Designing a nanobody against malonate decarboxylase holo-[acyl-carrier-protein] synthase

This site on malonate decarboxylase holo-[acyl-carrier-protein] synthase, from Pseudomonadota, sets nonpolar side chains among charged ones, on a surface made mostly of helices and loops. A binder has to cover the greasy parts without stripping water from polar groups and leaving them unpaired. The structures and effects on binding described here are computed predictions, presumably reasonable ones, and none has been measured.

Target sequence: MAPLRRHQLARLSTSGWAAVLGRPWDEQARECLAHWASHQLPLVVTRQPADSAASERLALGLPAPARWDKRRLALQVPHAAVLGLDEFPRLADVHDLLPPPAQGAISELLGRLDEGHATARVFGSYGWQAISGLDHVHAASDLDLSVTVEGVAHADAVARALASFESPRLRLDGELLFNDGSAVAWREWSEWRAGRSRAVLVKRLDGVCLQRDATWCERAEMTELGA

Starting nanobody: QLQLVESGGGLVQAGGSMRLSCAASGTDVIFWMGWHRQAPGKQRELVAKIFGGTTKYDDSVKGRFTISRDNTKNTVYLQMNSLKVEDTAVYYCAATANIFSRETYWGQGTQVTVSS

Structure prediction before any mutation:
């Protein structure tokens, strides 16, 4: 069973949504949440506060589309309110939503990632637009990729593939996701591995930390939702 | 189940115009809707699709065909102008309910015949 990670998508039960909508919200937030509930749209698993395990609550987020001023709504739900966890859409499934001038370069990148046995998933505005059908993307939006990697050598190969992407209309951003649930921005990974940076920021479910050692270490233990 | 109801089609002379429509019923469609076509002896191929404000067209129809979607309902329209004999095919409406679905729903098809 896969462990709980940031950037998973959580689907709520009908009673879970009823409880969320029963809380005090301003009218704009209520309208957005009602839309999510009526269309059974997922929420994103965010950083979990230190006390979340003791309270058996899951911290979730909703980055709203332009229709609701791109607000970032934060909420917590009981673990029991979560029907299941899903992943953000695969890059291949989002391809046709990307700016046309970039689509050829993205096809080439997909080929290189496939050869390297790496799956890229799209979060951020392009991911949410594919999920909700609403306008999350604007002219300056980056393509945010999460790419799973199996250790240092694989991470290096994936980062090189990502660095090979060039398009005048689309900037590639995002992170490498390790098996322990640690995530590192791929540009920062490259700089740290090359010795051009002394440290790299590591994002985990329980927080962020700065990795200063020259040797990457994975954590042995993971937290699982409802395991 | 998602159901697709197509209308339009028929016989038209080369250089003419025709409009197809397709309504989805049974559930909201929040991902791609569009049209594919299958000429005799050929594989079914994408003609045009739309999702939100984003459209995609096969190169053979760019500038001649226009896809549009009614934002208040799950109905798409294909305006076909400057029709050519090679546009003759059965045109199928297609829809995918959301990004997580692996299932494409198809209409029954409508014949478009372009005569010289």
């Amino acid at each position: 069973m896969a462990p709980l990670r940031r950037h998973q998508l959580a689907r709520l039960s009908t009673s879970g949504w009823a409880a969320v909508l029963g809380r005090p919200w301003d009218e704009q937030a209520r309208e957005c949440l009602a839309h999510w509930a009526s269309h059974q749209l997922p929420l994103v698993v965010t950083r979990q506060p230190a006390d979340s395990a003791a309270s058996e609550r899951l911290a979730l987020g909703l980055p709203a589309p332009a229709r609701w001023d791109k607000r970032r709504l934060a909420l917590q739900v009981p673990h029991a309110a979560v029907l299941g966890l899903d992943e953000f859409p695969r890059l291949a499934d989002v391809h046709d939503l990307l700016p046309p001038p970039a689509q050829g370069a993205i096809s080439e990148l997909l080929g290189r990632l496939d050869e390297g046995h790496a799956t890229a998933r799209v979060f951020g505005s392009y991911g949410w637009q594919a999920i909700s059908g609403l306008d999350h993307v604007h002219a300056a939006s980056d393509l945010d990729l999460s790419v799973t990697v199996e250790g240092v050598a694989h991470a290096d190969a994936v980062a090189r593939a990502l660095a090979s992407f060039e398009s005048p209309r689309l900037r590639l951003d995002g992170e490498l996701l390790f098996n322990d649930g640690s995530a590192v921005a791929w540009r920062e990974w490259s700089e740290w591995r090359a010795g051009r940076s002394r440290a790299v920021l590591v994002k985990r479910l329980d927080g962020v930390c700065l990795q200063r050692d020259a040797t990457w270490c994975e954590r042995a233990e993971m937290t699982e939702l409802g395991a | 189940q998602l159901q697709l109801v197509e209308s339009g089609g028929g016989l038209v002379q080369a250089g003419g115009s025709m409009r197809l429509s397709c309504a989805a019923s049974g559930t909201d469609v929040i991902f791609w809707m569009g049209w594919h076509r299958q000429a005799p002896g050929k594989q079914r191929e994408l003609v045009a699709k739309i999702f939100g404000g984003t459209t995609k067209y096969d190169d053979s129809v760019k500038g001649r065909f226009t896809i549009s979607r009614d934002n208040t309902k799950n109905t798409v329209y294909l305006q076909m102008n400057s029709l050519k004999v090679e546009d003759t095919a059965v045109y199928y409406c297609a829809a995918t309910a959301n990004i997580f679905s692996r299932e494409t729903y198809w209409g029954q098809g409508t014949q478009v015949t372009v005569s010289s």

Residues are numbered sequentially along each chain, not by an antibody scheme. In the starting nanobody, Trp32 of CDR1 rests on target Asp96 and Leu97. In CDR2, Lys49 and Lys56 form salt bridges with target Asp96, while Phe51 covers target Leu97, Gln129, Ala130 and Gly133. Ile99 and Phe100 of CDR3 gather around target Ile131. Each design is compared with the reference, the best design so far, which is initially this one.

Trp32Tyr/Phe100Tyr scores far below the reference. No reliable bound arrangement is predicted, so there are no new contacts to inspect. The pair shrinks the ring on target Asp96 and Leu97 and adds a hydroxyl to the ring on target Leu9, Pro42 and Ile131, and this design cannot separate the two effects.

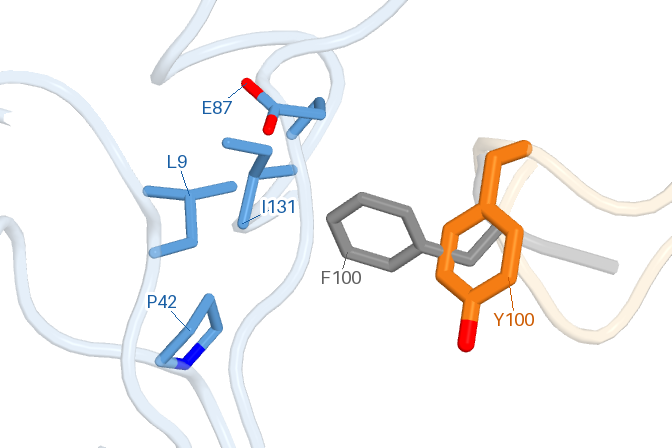
Phe100Tyr is laid onto the earlier pose, with the old side chain gray, the new one orange, and target Leu9, Pro42, Glu87 and Ile131 blue. Here and below, any dashes link polar atoms that lie close in one sampled model; the text follows the consensus of the predictions, so the two can differ.

Asp28Phe/Trp32Glu underperforms badly in silico, and its placement is uncertain. Binder Asp28 only grazes target His39 in the reference, whereas the other swap replaces a broad indole with a carboxylate beside target Asp96. Lost packing and charge repulsion are plausible causes, though neither swap is tested alone.

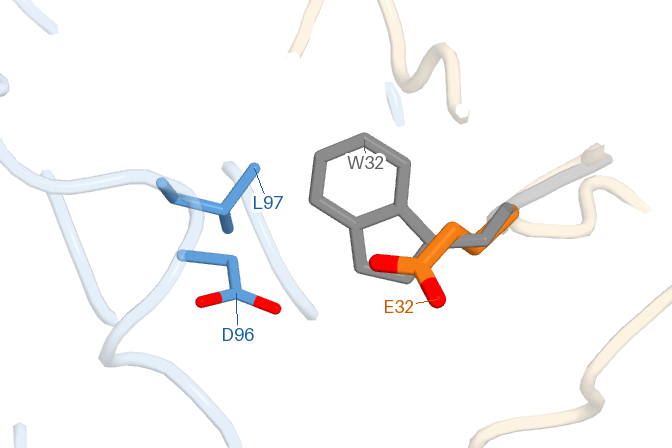
Trp32Glu is laid onto the earlier pose beside target Asp96 and Leu97.

On its own, Ile99Leu scores far below the reference. The isoleucine lies against target Pro89, Asp93, Ala130 and Ile131, but with leucine no dependable complex emerges. Since the two are isomers, shape is the likely issue: leucine branches one carbon farther from the backbone.

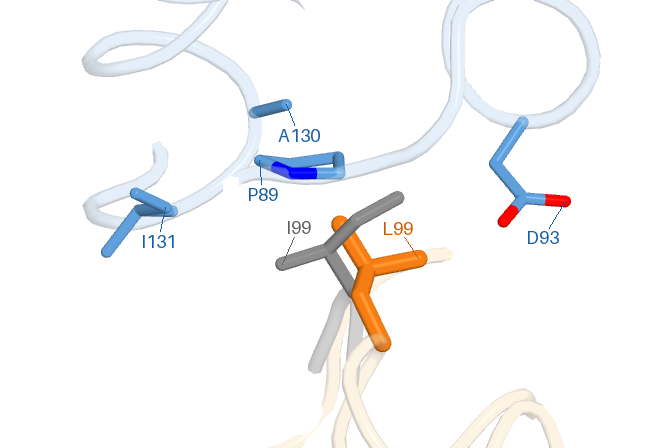
Ile99Leu is shown among target Pro89, Asp93, Ala130 and Ile131.

Asp28Ser scores about level with the reference. Serine settles against target His39, which the aspartate only brushes, and binder Phe31 picks up target Ala130. These added contacts bring no clear advantage, and the swap is not kept.

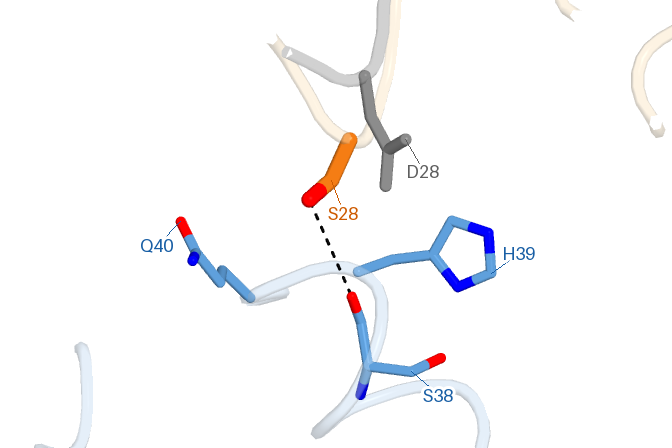
Asp28Ser appears near target Ser38, His39 and Gln40, with the old binder laid onto the new pose.

Asp28Ser/Phe51Gly falls far below the reference and cannot be placed with confidence. Because Asp28Ser alone is neutral, the glycine is the likely cause. It removes the whole side chain that covers target Leu97, Gln129, Ala130 and Gly133, and it may also loosen a loop already rich in glycine.

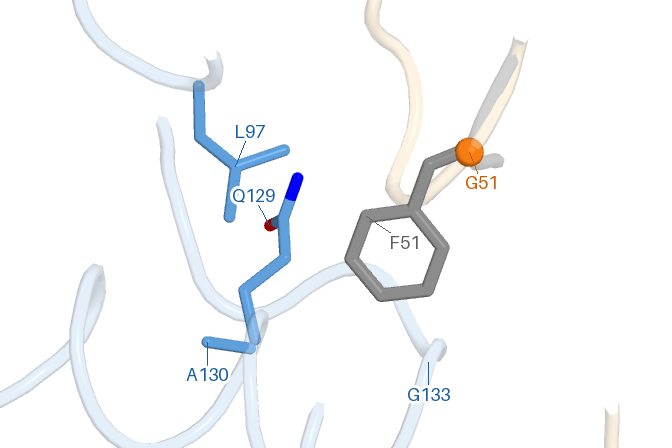
Phe51Gly is laid onto the earlier pose against target Leu97, Gln129, Ala130 and Gly133.

Ile99Val outperforms the reference in silico and takes its place. Valine keeps the packing on target Pro89, Ala130 and Ile131 but gives up Asp93. Other binder residues adjust: Phe31 gains target Ala130, Phe100 trades target Pro42 for Pro89, and Trp32 loses target Leu97. Set beside the leucine result, this suggests that the spot suits a compact side chain branched close to the backbone.

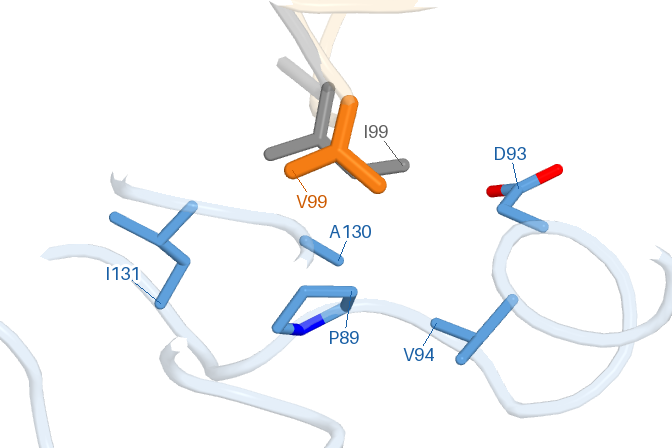
Ile99Val is shown with target Pro89, Asp93, Val94, Ala130 and Ile131.

With Val99 carried forward, Ile30Tyr/Arg102Gln scores below the reference. Binder Ile30 lightly touches target Leu41, Ile131 and Gly133, while the tyrosine only skims His39. At binder position 102, glutamine removes a like-charge approach to target Arg90, but it reduces the packing and salt bridge with target Asp93 to a hydrogen bond. Either swap could account for the decline.

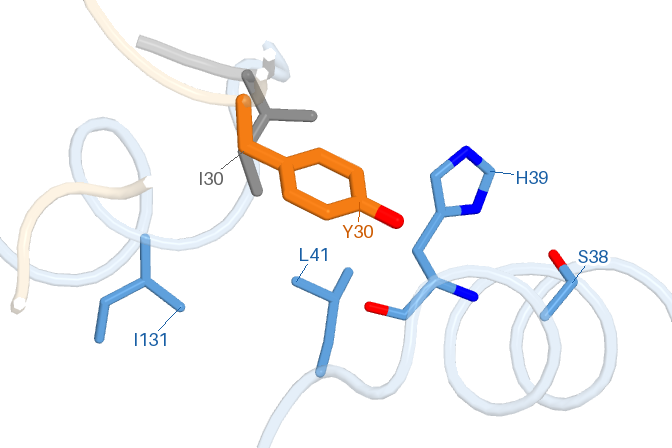
Ile30Tyr is drawn with target Ser38, His39, Leu41 and Ile131.

Ile30Leu/Phe51Leu scores far above the reference, and both swaps are carried forward. The backbone of binder Leu30 now hydrogen bonds to that of target Gly133. Leu51 keeps the packing on target Leu97 and Gly133, gives up that on Gln129 and Ala130, and makes a backbone hydrogen bond to Gln129. Elsewhere, binder Asp28 packs against and hydrogen bonds to target His39, Trp32 regains target Leu97, and Phe100 loses target Leu9. The leucines may let CDR1 and CDR2 seat closely enough for backbone groups to pair, but the credit belongs to the two together.

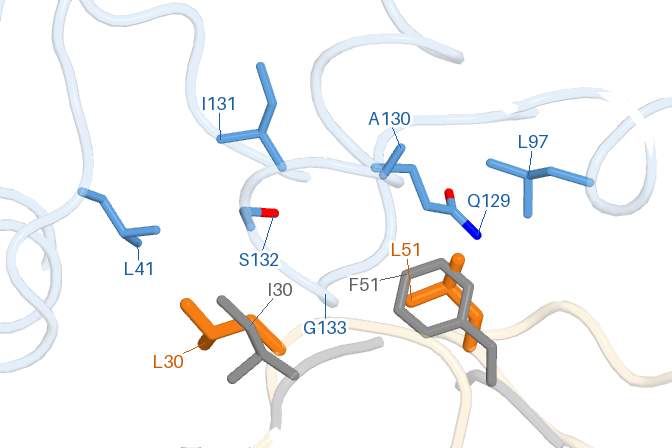
Ile30Leu and Phe51Leu are shown with target Leu41, Leu97 and the stretch from Gln129 to Gly133.

Against this new reference, Leu51Asn/Val99Trp underperforms in silico. Asparagine retains the contact with target Leu97 and the backbone hydrogen bond to Gln129, but loses Gly133. Tryptophan keeps valine's partners and adds target Glu87 and Phe88, while binder Phe100 comes away from target Pro89 and Ile131. The large ring may gain its contacts at its neighbour's expense, although the more polar residue at 51 could also contribute.

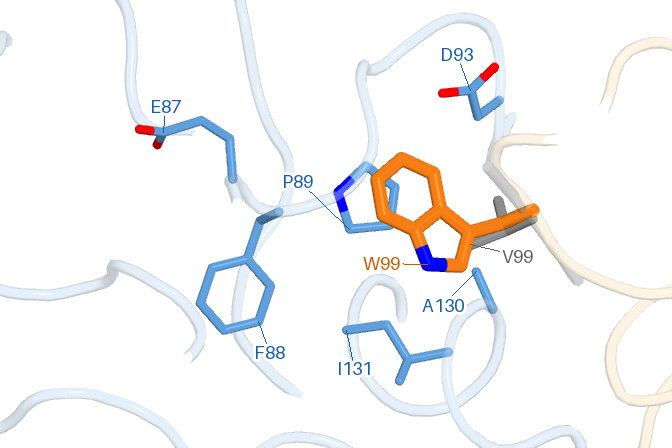
Val99Trp appears among target Glu87, Phe88, Pro89, Asp93, Ala130 and Ile131.

Phe100Tyr comes out roughly even with the reference and is not adopted. The ring stays on target Pro89, losing Ile131 but gaining a hydrogen bond to the backbone of target Glu87, apparently a fair exchange. This points toward Trp32Tyr as the trouble in the first design, though the surrounding sequence has since changed.

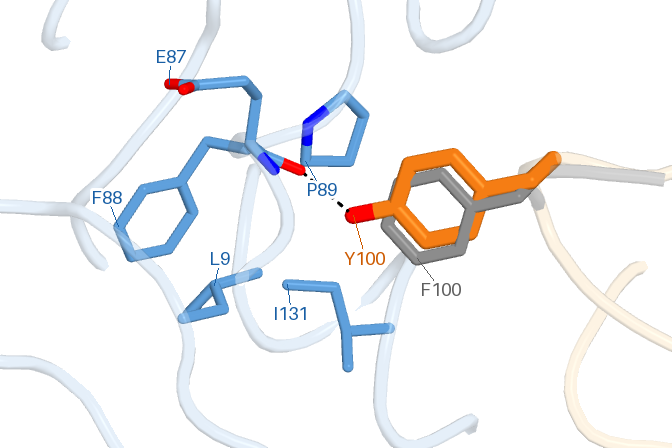
Phe100Tyr is drawn with target Leu9, Glu87, Phe88, Pro89 and Ile131.

Phe31Arg/Phe100Asn scores below the reference by a wide margin. In place of Phe31's contact with target Ala130, arginine hydrogen bonds to the backbone of Ala130 and Ile131 and leans on Ile131. Asparagine merely brushes target Pro89 and nearby residues, without the former ring's packing. Binder Val29 gains target His39 and Leu41, and Leu51 adds packing on target Gln129, but the links from binder Asp28 to target His39 and from binder Leu30 to target Gly133 disappear. The new contacts seem not to repay what is displaced.

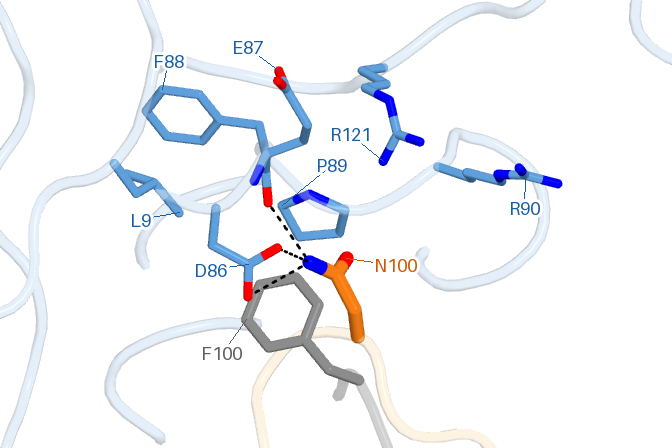
Phe100Asn is shown near target Leu9, Arg121 and the stretch from Asp86 to Arg90.

Phe100Ile/Arg102Lys underperforms heavily in silico, leaving no trustworthy picture of the complex. Isoleucine is nonpolar but lacks the flat face that Phe100 presents to target Pro89 and Ile131. Lysine is positive but lacks the guanidinium group that Arg102 offers target Asp93. Keeping the broad chemical class is evidently not enough for this pair.

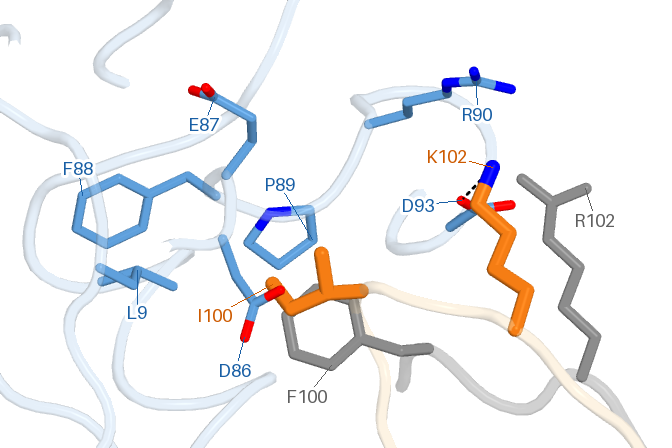
Phe100Ile and Arg102Lys appear with target Leu9, Glu87, Pro89, Arg90 and Asp93.

Trp32His/Val99Trp lands far below the reference, with no convincing placement on the target. Histidine offers target Asp96 and Leu97 a smaller, more polar ring, while tryptophan adds bulk where valine fits against target Pro89, Ala130 and Ile131. Both changes could hurt, and their shares are unknown.

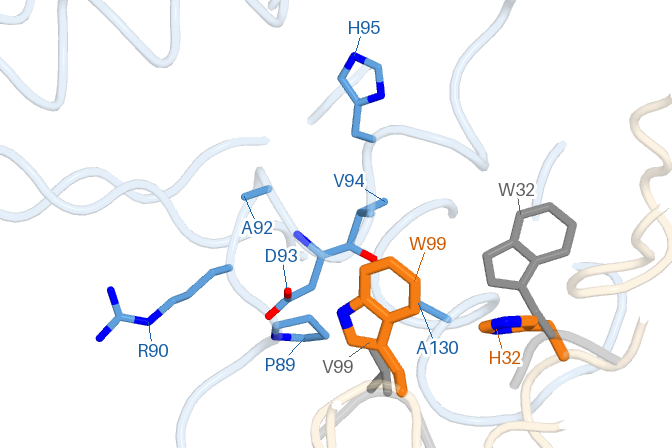
Trp32His and Val99Trp are laid onto the earlier pose near target Pro89, Asp93, His95 and Ala130.

The single swap Phe100Leu scores below the reference. Phenylalanine rests on target Pro89 and Ile131, whereas leucine finds no consistent partner. Given that tyrosine is tolerated, the position probably needs the reach and flat shape of an aromatic ring more than nonpolar character alone.

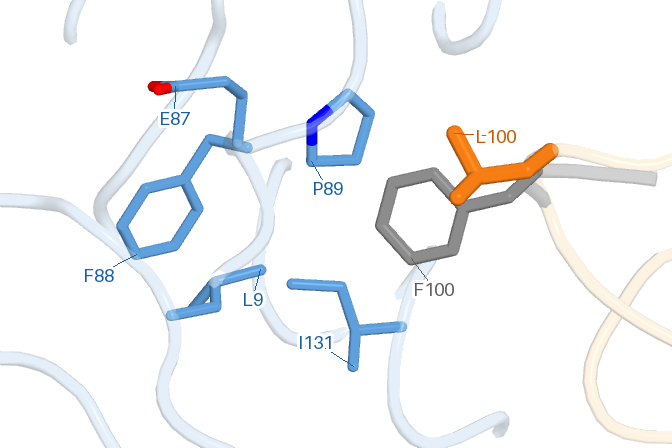
Phe100Leu is shown beside target Leu9, Glu87, Phe88, Pro89 and Ile131.

Trp32Ser/Gly53Gln greatly underperforms the reference in silico, and its binding geometry is unresolved. Serine removes the indole that covers target Asp96 and Leu97. Binder Gly53 makes a backbone hydrogen bond to target Asp135, and a side chain there might disturb the turn. Either change, or both, could explain the result.

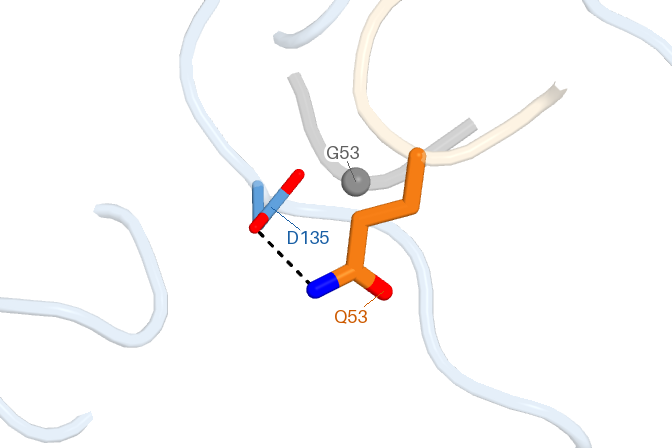
Gly53Gln is drawn next to target Asp135.

The best design overall is Ile30Leu/Phe51Leu/Ile99Val, which scores far above the starting nanobody and has a confidently predicted interface.

Final sequence: QLQLVESGGGLVQAGGSMRLSCAASGTDVLFWMGWHRQAPGKQRELVAKILGGTTKYDDSVKGRFTISRDNTKNTVYLQMNSLKVEDTAVYYCAATANVFSRETYWGQGTQVTVSS

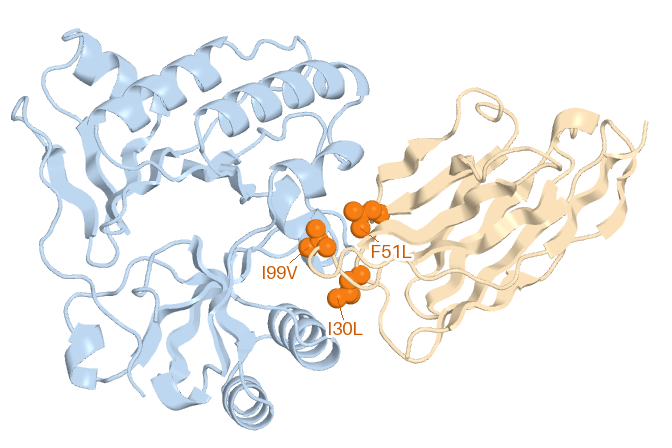
The whole final complex has the target in pale blue, the binder in pale orange, and the Ile30Leu, Phe51Leu and Ile99Val side chains as orange spheres.

For this target, the predictions favor modest aliphatic side chains and backbone hydrogen bonds along the stretch from Gln129 to Asp135. Leucines at binder positions 30 and 51 work as a pair, with the backbones of Leu30 and Gly52 bonding to target Gly133 and that of Gly53 to target Asp135. Over target Pro89 and Ile131, the preference is for compact valine at binder position 99 and an aromatic ring, phenylalanine or tyrosine, at 100. The favored design also keeps binder Trp32 on target Asp96 and Leu97, Phe31 on target Ala130, and salt bridges from Lys49 and Lys56 to target Asp96 and from Arg102 to target Asp93, though none of these is tested alone.

The predictions argue against glycine at binder position 51 and leucine at 99 or 100. Less certainly, because the evidence comes from paired swaps, they also discourage replacing Trp32 or Gly53, putting tryptophan at 99, and using other nonaromatic residues at 100. Extra contacts are not in themselves a predicted gain, especially when existing packing or backbone hydrogen bonds are lost along the way.